The target is a general stress protein from the Bacillaceae, and the binder is a 77-residue minibinder.

Target sequence: MKQIHSIEEFNSILEEKSPAFLLKHSTTCPVSQAAYEEYESFTSSNSSVPAYFLTVQDARPVSNHVAEEYHIKHESPQAILFLNKDVVWHASHWKITEDSLAKAVSENS

Starting binder sequence: SSKYSKRERIYRIRNRILKMVEKNEGNPDEMIKDIKVFLKMLEEELEEGPEGELSEEELQEFKSEMKAALRYYKSLQ

A model of the two together, with the target as the first chain:
């Protein structure tokens, strides 16, 4: 999975990839770290959907842009599935698991 | 399938928070937010009752530990 840092990178992903995952992550927070581990484990064994992440400390403008453009309350950790430039699924906090990520792909692809 | 059960995930989060307190690590404002989210997770698990993956005794102990951790970080603000 690949870290993004800018709105330009985010927009390029949506233009070039469908579907695609984005994780909003807070690097020093244990709940976010637990979600990051689930996300990394899932995406390392499931390469069919490109997976990206941002850290809120580094890329707050991107995090805010996503919340505003897609009308999703900002949370961290938060996983979002995009399909054809639309949000089709999202989950936050302890609801981000390998199983919920797999189900999101299965139900929305 | 998930690599960790809900029980294992709760223990991992709890242990990391306690280790950070022990080492005096973490940004206080961020840790306060994270501990509050974890307390909500523990409360939801308590509502599962006997069918939950953790006992009421375990969950009350973890809540007590998290409330102490919360007091620690609030004192650093």
């Amino acid at each position: 999975m690949k870290q993004i840092h800018s709105i330009e990178e985010f927009n390029s992903i949506l233009e070039e990839k469908s579907p695609a995952f984005l994780l909003k992550h807070s690097t020093t927070c244990p709940v976010s770290q637990a979600a990051y581990e689930e996300y990394e484990s899932f995406t390392s064994s499931n390469s069919s959907v490109p997976a990206y992440f941002l850290t809120v400390q580094d890329a707050r403008p991107v995090s805010n842009h996503v919340a505003e453009e897609y009308h999703i309350k900002h949370e961290s950790p938060q996983a979002i599935l995009f399909l054809n430039k639309d949000v089709v699924w999202h989950a936050s906090h302890w609801k981000i698991t390998e199983d919920s990520l797999a189900k999101a792909v299965s139900e929305n692809s | 399938s998930s690599k960790y059960s809900k029980r294992e995930r709760i223990y991992r989060i709890r242990n990391r928070i306690l280790k950070m307190v022990e080492k005096n690590e973490g940004n206080p404002d961020e840790m306060i937010k994270d501990i509050k989210v974890f307390l909500k997770m523990l409360e939801e698990e308590l509502e599962e009752g006997p069918e939950g993956e953790l006992s009421e005794e375990e969950l009350q102990e973890f809540k007590s530990e998290m409330k102490a951790a919360l007091r620690y970080y609030k004192s650093l603000q």

The site centres on the target's Cys29, Pro30 and Val31, where a loop runs into a helix. Ala34, Glu37 and Glu38 follow along that helix, and another loop presents His93 and Trp94. The binder's first helix lies against the stretch from target Pro30 to Glu38, its second reaches from target Thr28 across to Trp94, and its N-terminal loop meets target Glu38, Glu98 and Asp99. All structures here are computer models, and every effect on binding is predicted from them, not measured.

## D34Y

Q: What is the binding outcome of D34Y?

A: A large predicted reduction. Asp34, in the binder's second helix, rests against target Cys29 and Val31 and hydrogen-bonds to the Val31 backbone. With tyrosine, no reliable complex emerges. A small carboxylate suits the exposed backbone NH groups at the start of a helix, and a bulky ring probably cannot take its place.

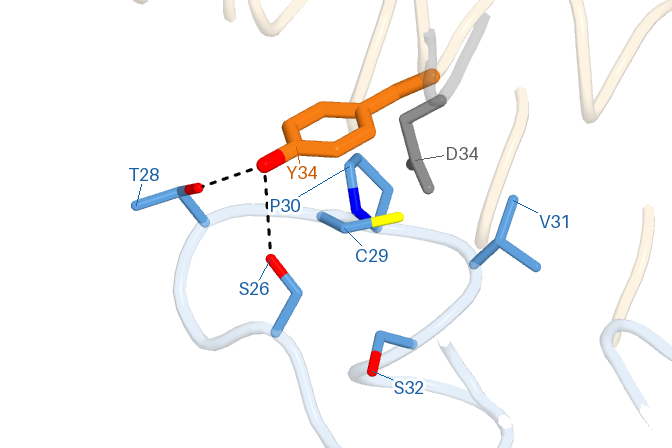
D34Y, with the old side chain gray, the new one orange, and target residues including Cys29, Pro30 and Val31 blue. Only one of the repeated predictions is pictured each time, with dashes for its possible hydrogen bonds; the text follows the consensus of the predictions, so the two can differ.

## R12H

Q: How does binding shift, if at all, with R12H?

A: It is predicted to shift sharply downward. Arg12, in the binder's first helix, forms a salt bridge with target Glu37, while the mutant has no dependable placement on the target. Histidine is shorter and mostly uncharged, so it likely cannot maintain that pairing.

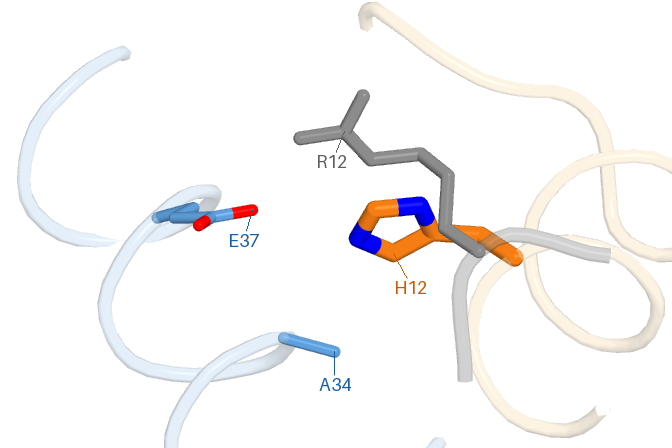
R12H beside target Ala34 and Glu37.

## R9Y

Q: Suppose we are deciding whether to order R9Y. Should it bind better or worse than the parent sequence?

A: Much worse, by prediction. Arg9, in the binder's first helix, lies against target Glu38, and with tyrosine the binding arrangement becomes uncertain. A flexible, positive side chain plausibly suits this acidic neighbour better than a neutral ring.

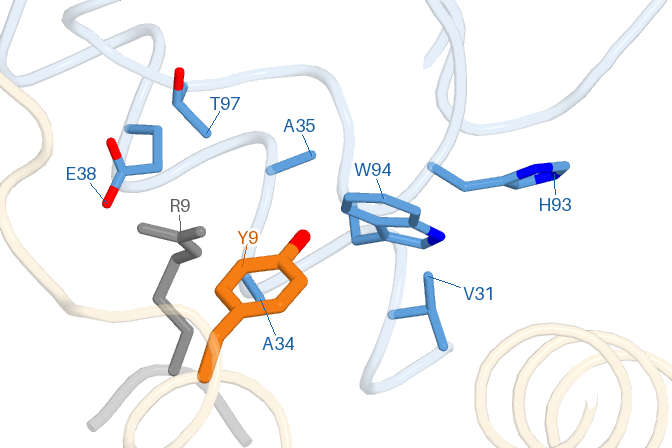
R9Y among target residues including Ala34, Glu38 and Trp94.

## D34I

Q: How would D34I change the interaction with the target?

A: It would be expected to weaken it greatly. Binder Asp34 touches target Cys29 and bonds to the Val31 backbone, but the isoleucine mutant finds no convincing fit. Its branched hydrocarbon side chain cannot accept a hydrogen bond, which suggests that tyrosine's bulk is not the only problem here.

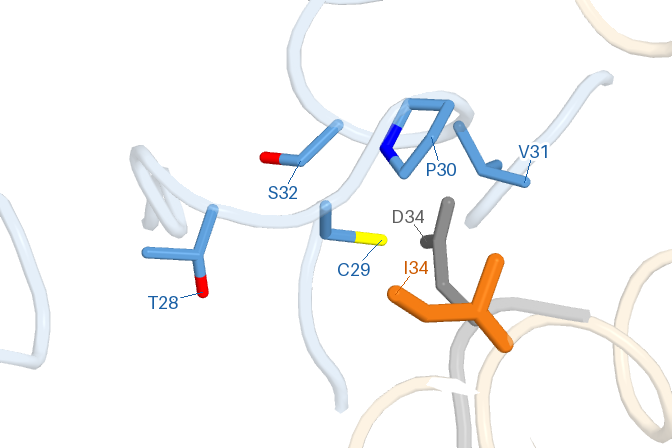
D34I beside the target stretch from Thr28 to Ser32.

## G52A

Q: What does G52A do to the binder's engagement with the target?

A: It strengthens the modelled engagement, and the change enters the parent sequence. Position 52 lies in a binder loop, where neither glycine nor alanine makes a lasting contact with the target. The contacts do not explain the gain.

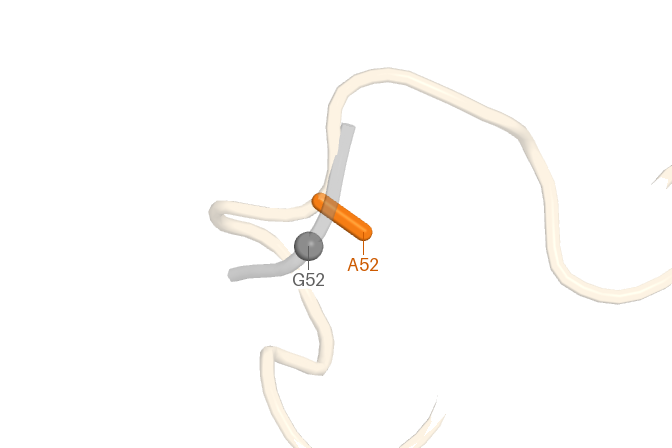
G52A, with no target residue close enough to be drawn.

## S2K

Q: What outcome for binding follows from S2K?

A: A large computed reduction. Ser2, in the binder's N-terminal loop, hydrogen-bonds to target Glu38, whereas lysine only grazes target Ser41 and Glu98. Its neighbours rearrange too: binder Ser1 now touches and hydrogen-bonds to target Ser41, and binder Lys3 trades its backbone hydrogen bond to target Glu98 for a salt bridge with Asp99. The new contacts apparently do not make up for the old.

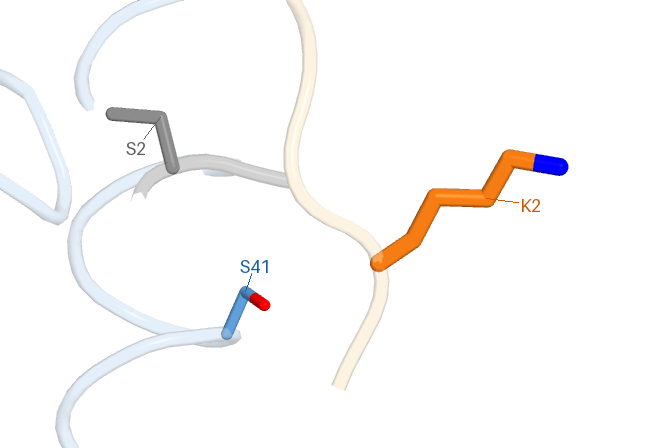
S2K near target Ser41, with the old binder laid onto the new pose.

## R16W

Q: Can you tell which way binding moves, if at all, with R16W?

A: Predicted binding moves far downward. Arg16, in the binder's first helix, both leans on target Pro30 and forms a salt bridge with Glu37. The mutant cannot be placed with confidence. Tryptophan can stack on proline in principle, but it has no charge to offer the glutamate, a likely reason for the loss.

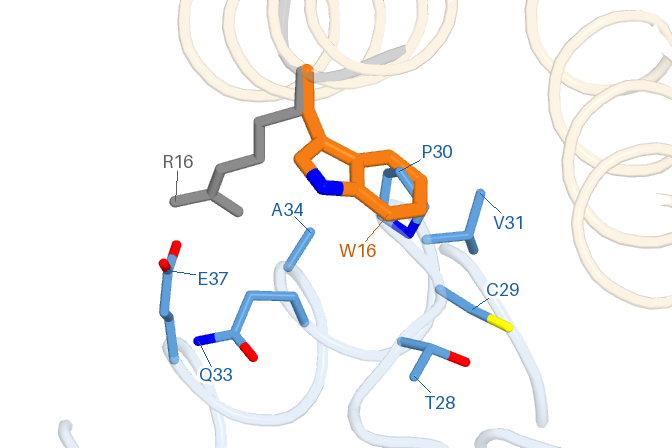
R16W laid onto the earlier design's pose, near target residues including Pro30, Gln33 and Glu37.

## V37G

Q: Is V37G a better or worse candidate than the parent sequence?

A: Far worse; computed binding drops. Val37, in the binder's second helix, nestles against target His93 and Trp94, and with glycine no well-defined complex is found. Glycine removes the nonpolar side chain and tends to loosen helices, and either effect could contribute.

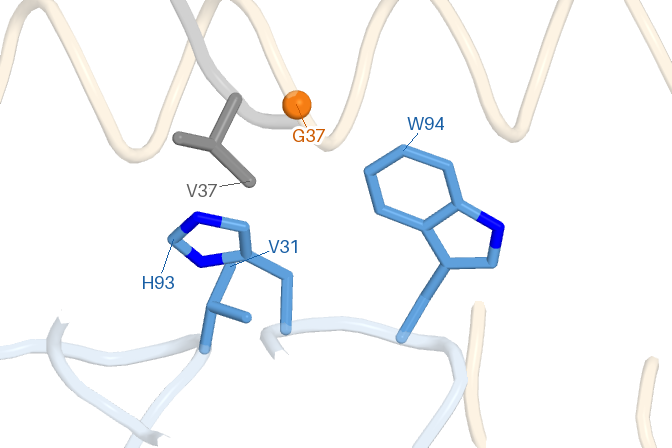
V37G with target Val31, His93 and Trp94.

## N24G

Q: How would N24G affect the interaction?

A: It would strengthen it, according to the prediction, and it joins G52A in the parent sequence. Neither asparagine nor glycine at this binder loop position keeps in touch with the target. Glycine may let the loop turn more easily, but the contacts offer no explanation.

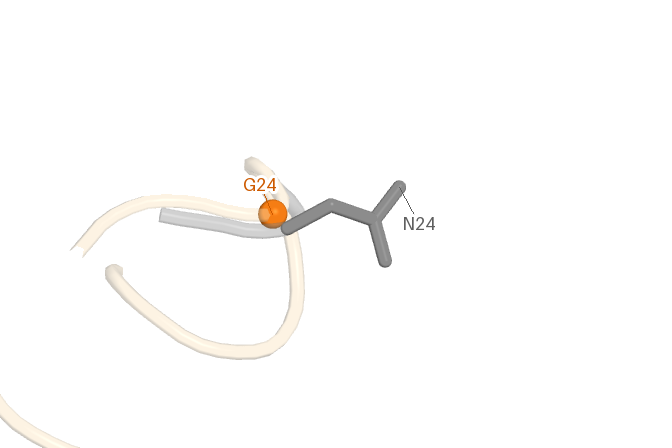
N24G, with no target residue near enough to appear.

## D34A

Q: How does D34A alter engagement with the target?

A: It greatly weakens predicted engagement. Binder Asp34's hydrogen bond to the target Val31 backbone disappears, and alanine merely brushes Cys29, Pro30 and Val31. Binder Ile13 also loses the contact it has with target Val31 in the parent sequence, and binder Arg16 comes away from Pro30. The aspartate may therefore help seat both helices.

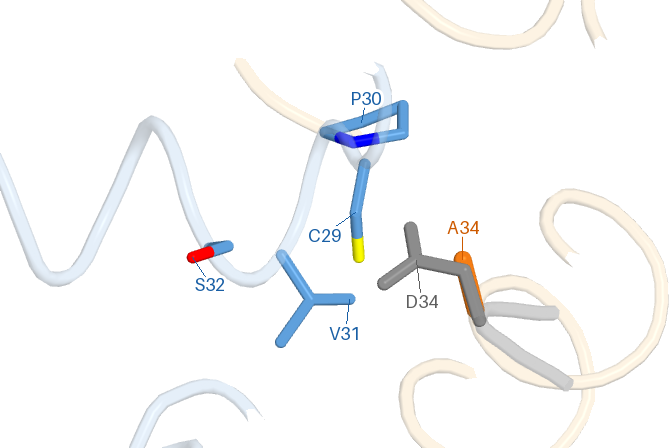
D34A beside target Cys29, Pro30, Val31 and Ser32.

## Y4E

Q: What is the result for binding of Y4E?

A: A steep predicted reduction. Tyr4, in the binder's N-terminal loop, makes only glancing contact with target Glu38, yet the mutant has no trustworthy bound arrangement. So light a contact hardly explains the result, although a new negative charge near Glu38 could be repelled.

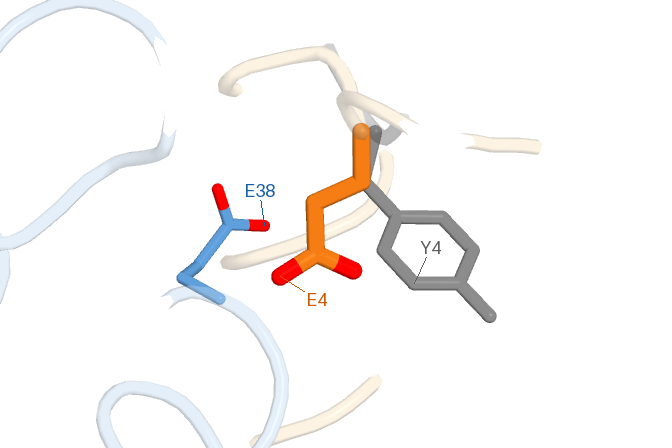
Y4E laid onto the earlier design's pose, near target Glu38.

## I13W

Q: Does binding shift with I13W, and in which direction?

A: It shifts strongly downward in the model. Ile13, in the binder's first helix, fits against target Val31 and Ala34, while the mutant settles into no clear position. Both side chains are hydrophobic, so the likely difficulty is tryptophan's size and shape.

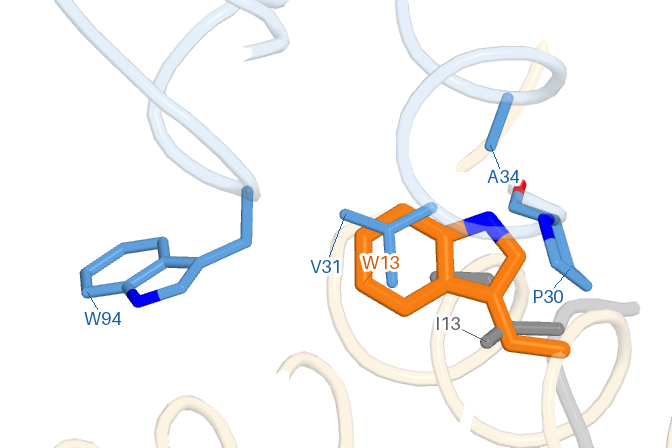
I13W with target Pro30, Val31, Ala34 and Trp94.

## R12M

Q: If we order R12M, should we expect better or worse binding than from the parent sequence?

A: Much worse; predicted binding drops. Binder Arg12's salt bridge with target Glu37 gives way to a faint touch, and binder Ile13 loses contact with target Val31. Methionine has much of arginine's length without its charge. Together with R12H, this points to the charge as important.

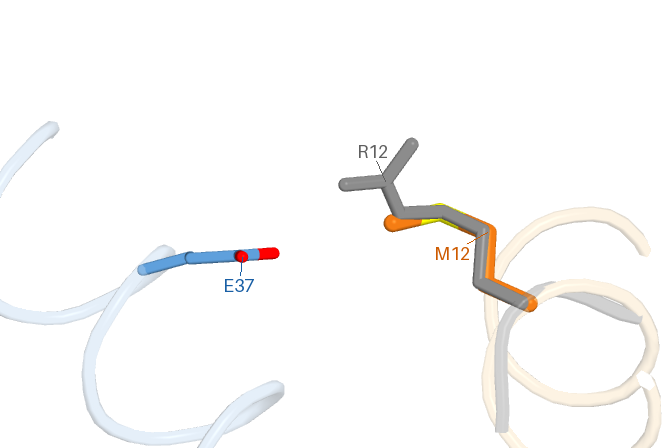
R12M beside target Glu37.

## D34I in the current parent sequence

Q: With G52A and N24G present, how would D34I change the interaction?

A: It would again be expected to weaken it severely. Binder Asp34 still meets target Cys29 and bonds to the Val31 backbone, and isoleucine again leaves the complex unresolved. The loop changes evidently do not compensate for losing the aspartate.

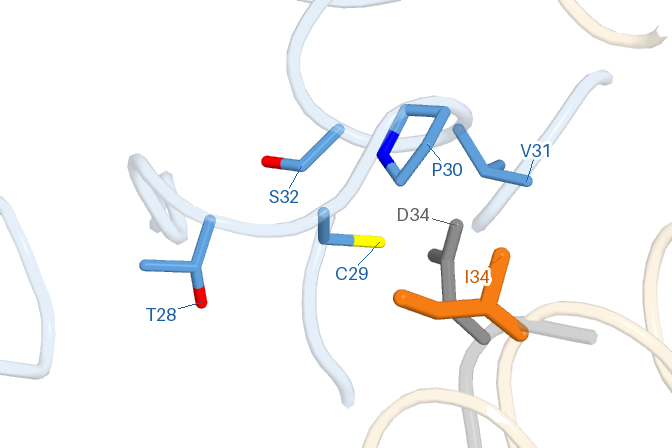
D34I with target Thr28, Cys29, Pro30, Val31 and Ser32.

## I17T

Q: What happens to engagement with I17T?

A: Modelled engagement strengthens greatly, and the parent sequence takes on this change too. Ile17, in the binder's first helix, presses on target Pro30, which threonine only skims. Meanwhile binder Met20 gains contact with target Thr28, and binder Glu30 reaches target Gln57 and hydrogen-bonds to it. The smaller side chain may let its neighbours settle closer, so giving up a local contact can benefit the wider interface.

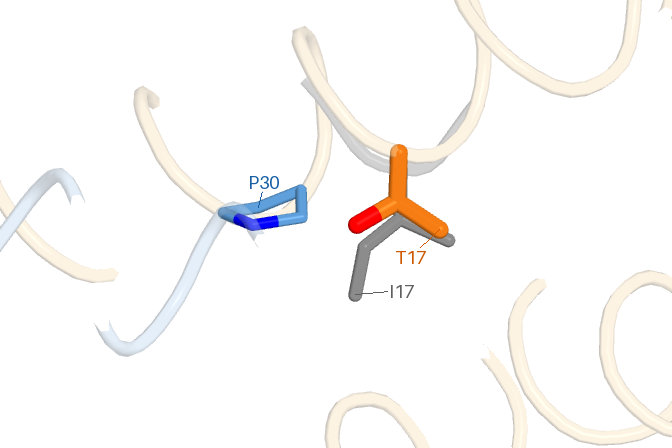
I17T beside target Pro30.

## V37H

Q: What binding outcome does V37H give?

A: A predicted reduction. Like valine, histidine at binder position 37 lies against target His93 and Trp94, and it adds a hydrogen bond to His93. However, binder Glu30 loses its close packing with target Gln57. The larger, polar ring may disturb the fit or cost more to remove from water than its new bond repays.

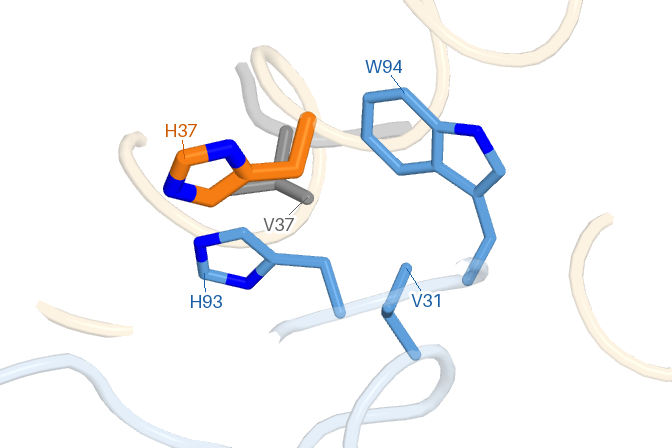
V37H with target Val31, His93 and Trp94.

## D34M

Q: Which way, if either, does D34M shift binding?

A: Far downward, as computed. Methionine at binder position 34 keeps contact with target Cys29 and Val31 but lacks aspartate's contact with Pro30 and its bond to the Val31 backbone. Binder Met20 also leaves target Thr28, and binder Glu30 lets go of Gln57. Nonpolar contact alone seems unable to replace the hydrogen bond, consistent with every other change tried here.

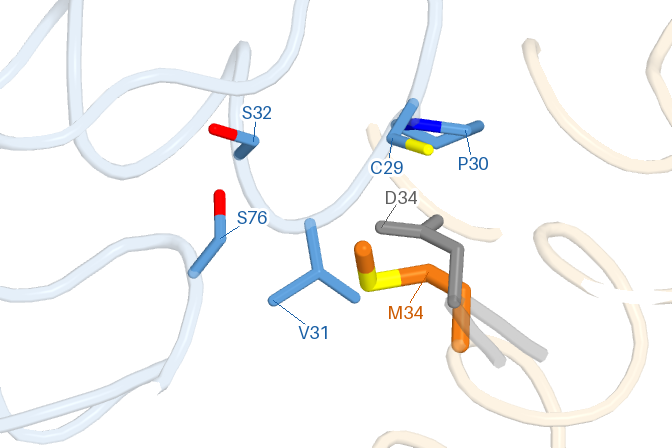
D34M among target residues including Cys29, Pro30 and Val31.

## M41F

Q: Would M41F bind better or worse than the parent sequence?

A: Worse; expected binding drops. Met41, in the binder's second helix, rests on target Trp94, and so does phenylalanine. The contacts leave the difference unexplained, though a flexible methionine may follow the tryptophan surface better than a rigid ring.

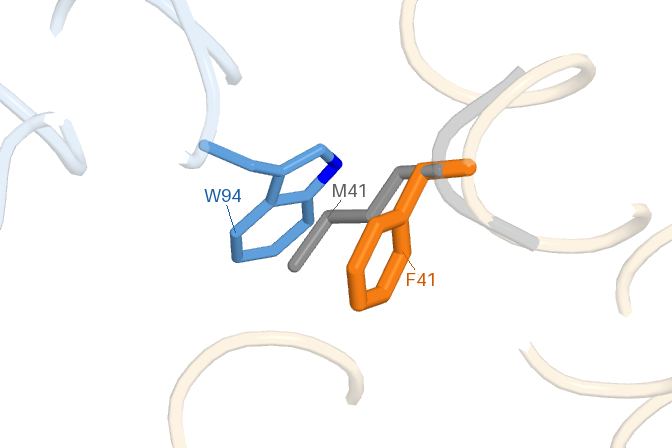
M41F beside target Trp94.

## R16E

Q: What would R16E do to the interaction?

A: It is predicted to weaken it greatly. Glutamate at binder position 16 keeps arginine's contact with target Pro30 but loses the salt bridge to Glu37, putting like charges near each other. As with R16W, removing the positive charge is the probable cause.

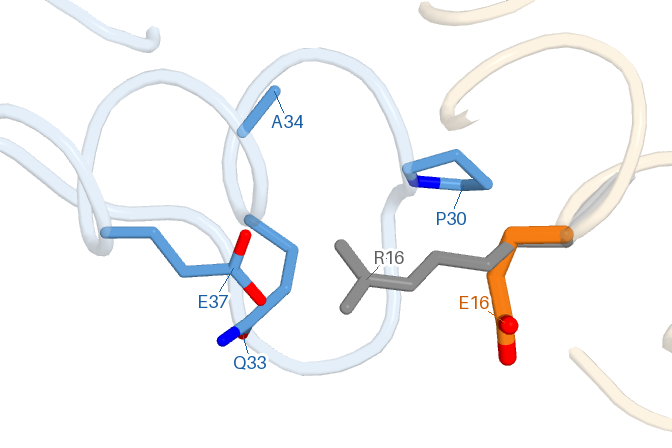
R16E with target Pro30, Gln33, Ala34 and Glu37.

## What the target wants from a binder

The best design overall carries I17T, N24G and G52A. Its interface is modelled with confidence, and its predicted binding is far better than that of the start.

Final binder sequence: SSKYSKRERIYRIRNRTLKMVEKGEGNPDEMIKDIKVFLKMLEEELEEGPEAELSEEELQEFKSEMKAALRYYKSLQ

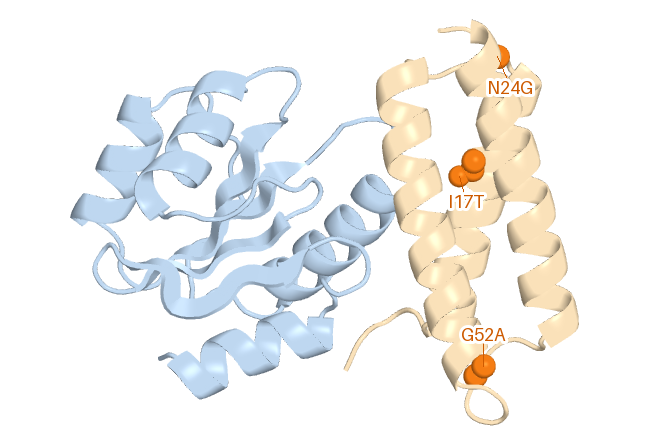
The whole final complex, with the target pale blue, the binder pale orange, and side chains that differ from the start as orange spheres.

The predictions favor aspartate at binder position 34, hydrogen-bonded to the backbone of target Val31; tyrosine, isoleucine, alanine and methionine all fare far worse. They also favor arginines along the binder's first helix, with Arg12 and Arg16 bridging to target Glu37 and Arg9 lying against Glu38. The neutral or acidic replacements tried there are all costly.

Around the target's nonpolar residues, fit appears to matter more than bulk. Binder Ile13 suits target Pro30, Val31 and Ala34, while the smaller threonine is preferred at binder position 17. Binder Met20, Met31 and Phe38 also line this patch, and binder Glu30 bonds to target Gln57, though none of these is varied here. Against target Trp94, the predictions favor the moderate hydrophobic side chains of binder Val37 and Met41, accompanied by the untested Lys40 and Glu44.

In the binder's loops, they favor keeping Ser2 and Tyr4 near target Glu38, with Gly24 and Ala52 away from the interface. They argue against putting rings at binder positions 13, 37 and 41, stripping position 37 to glycine, bringing negative charge toward the target's glutamates, or trading the backbone hydrogen bond at target Val31 for nonpolar contact.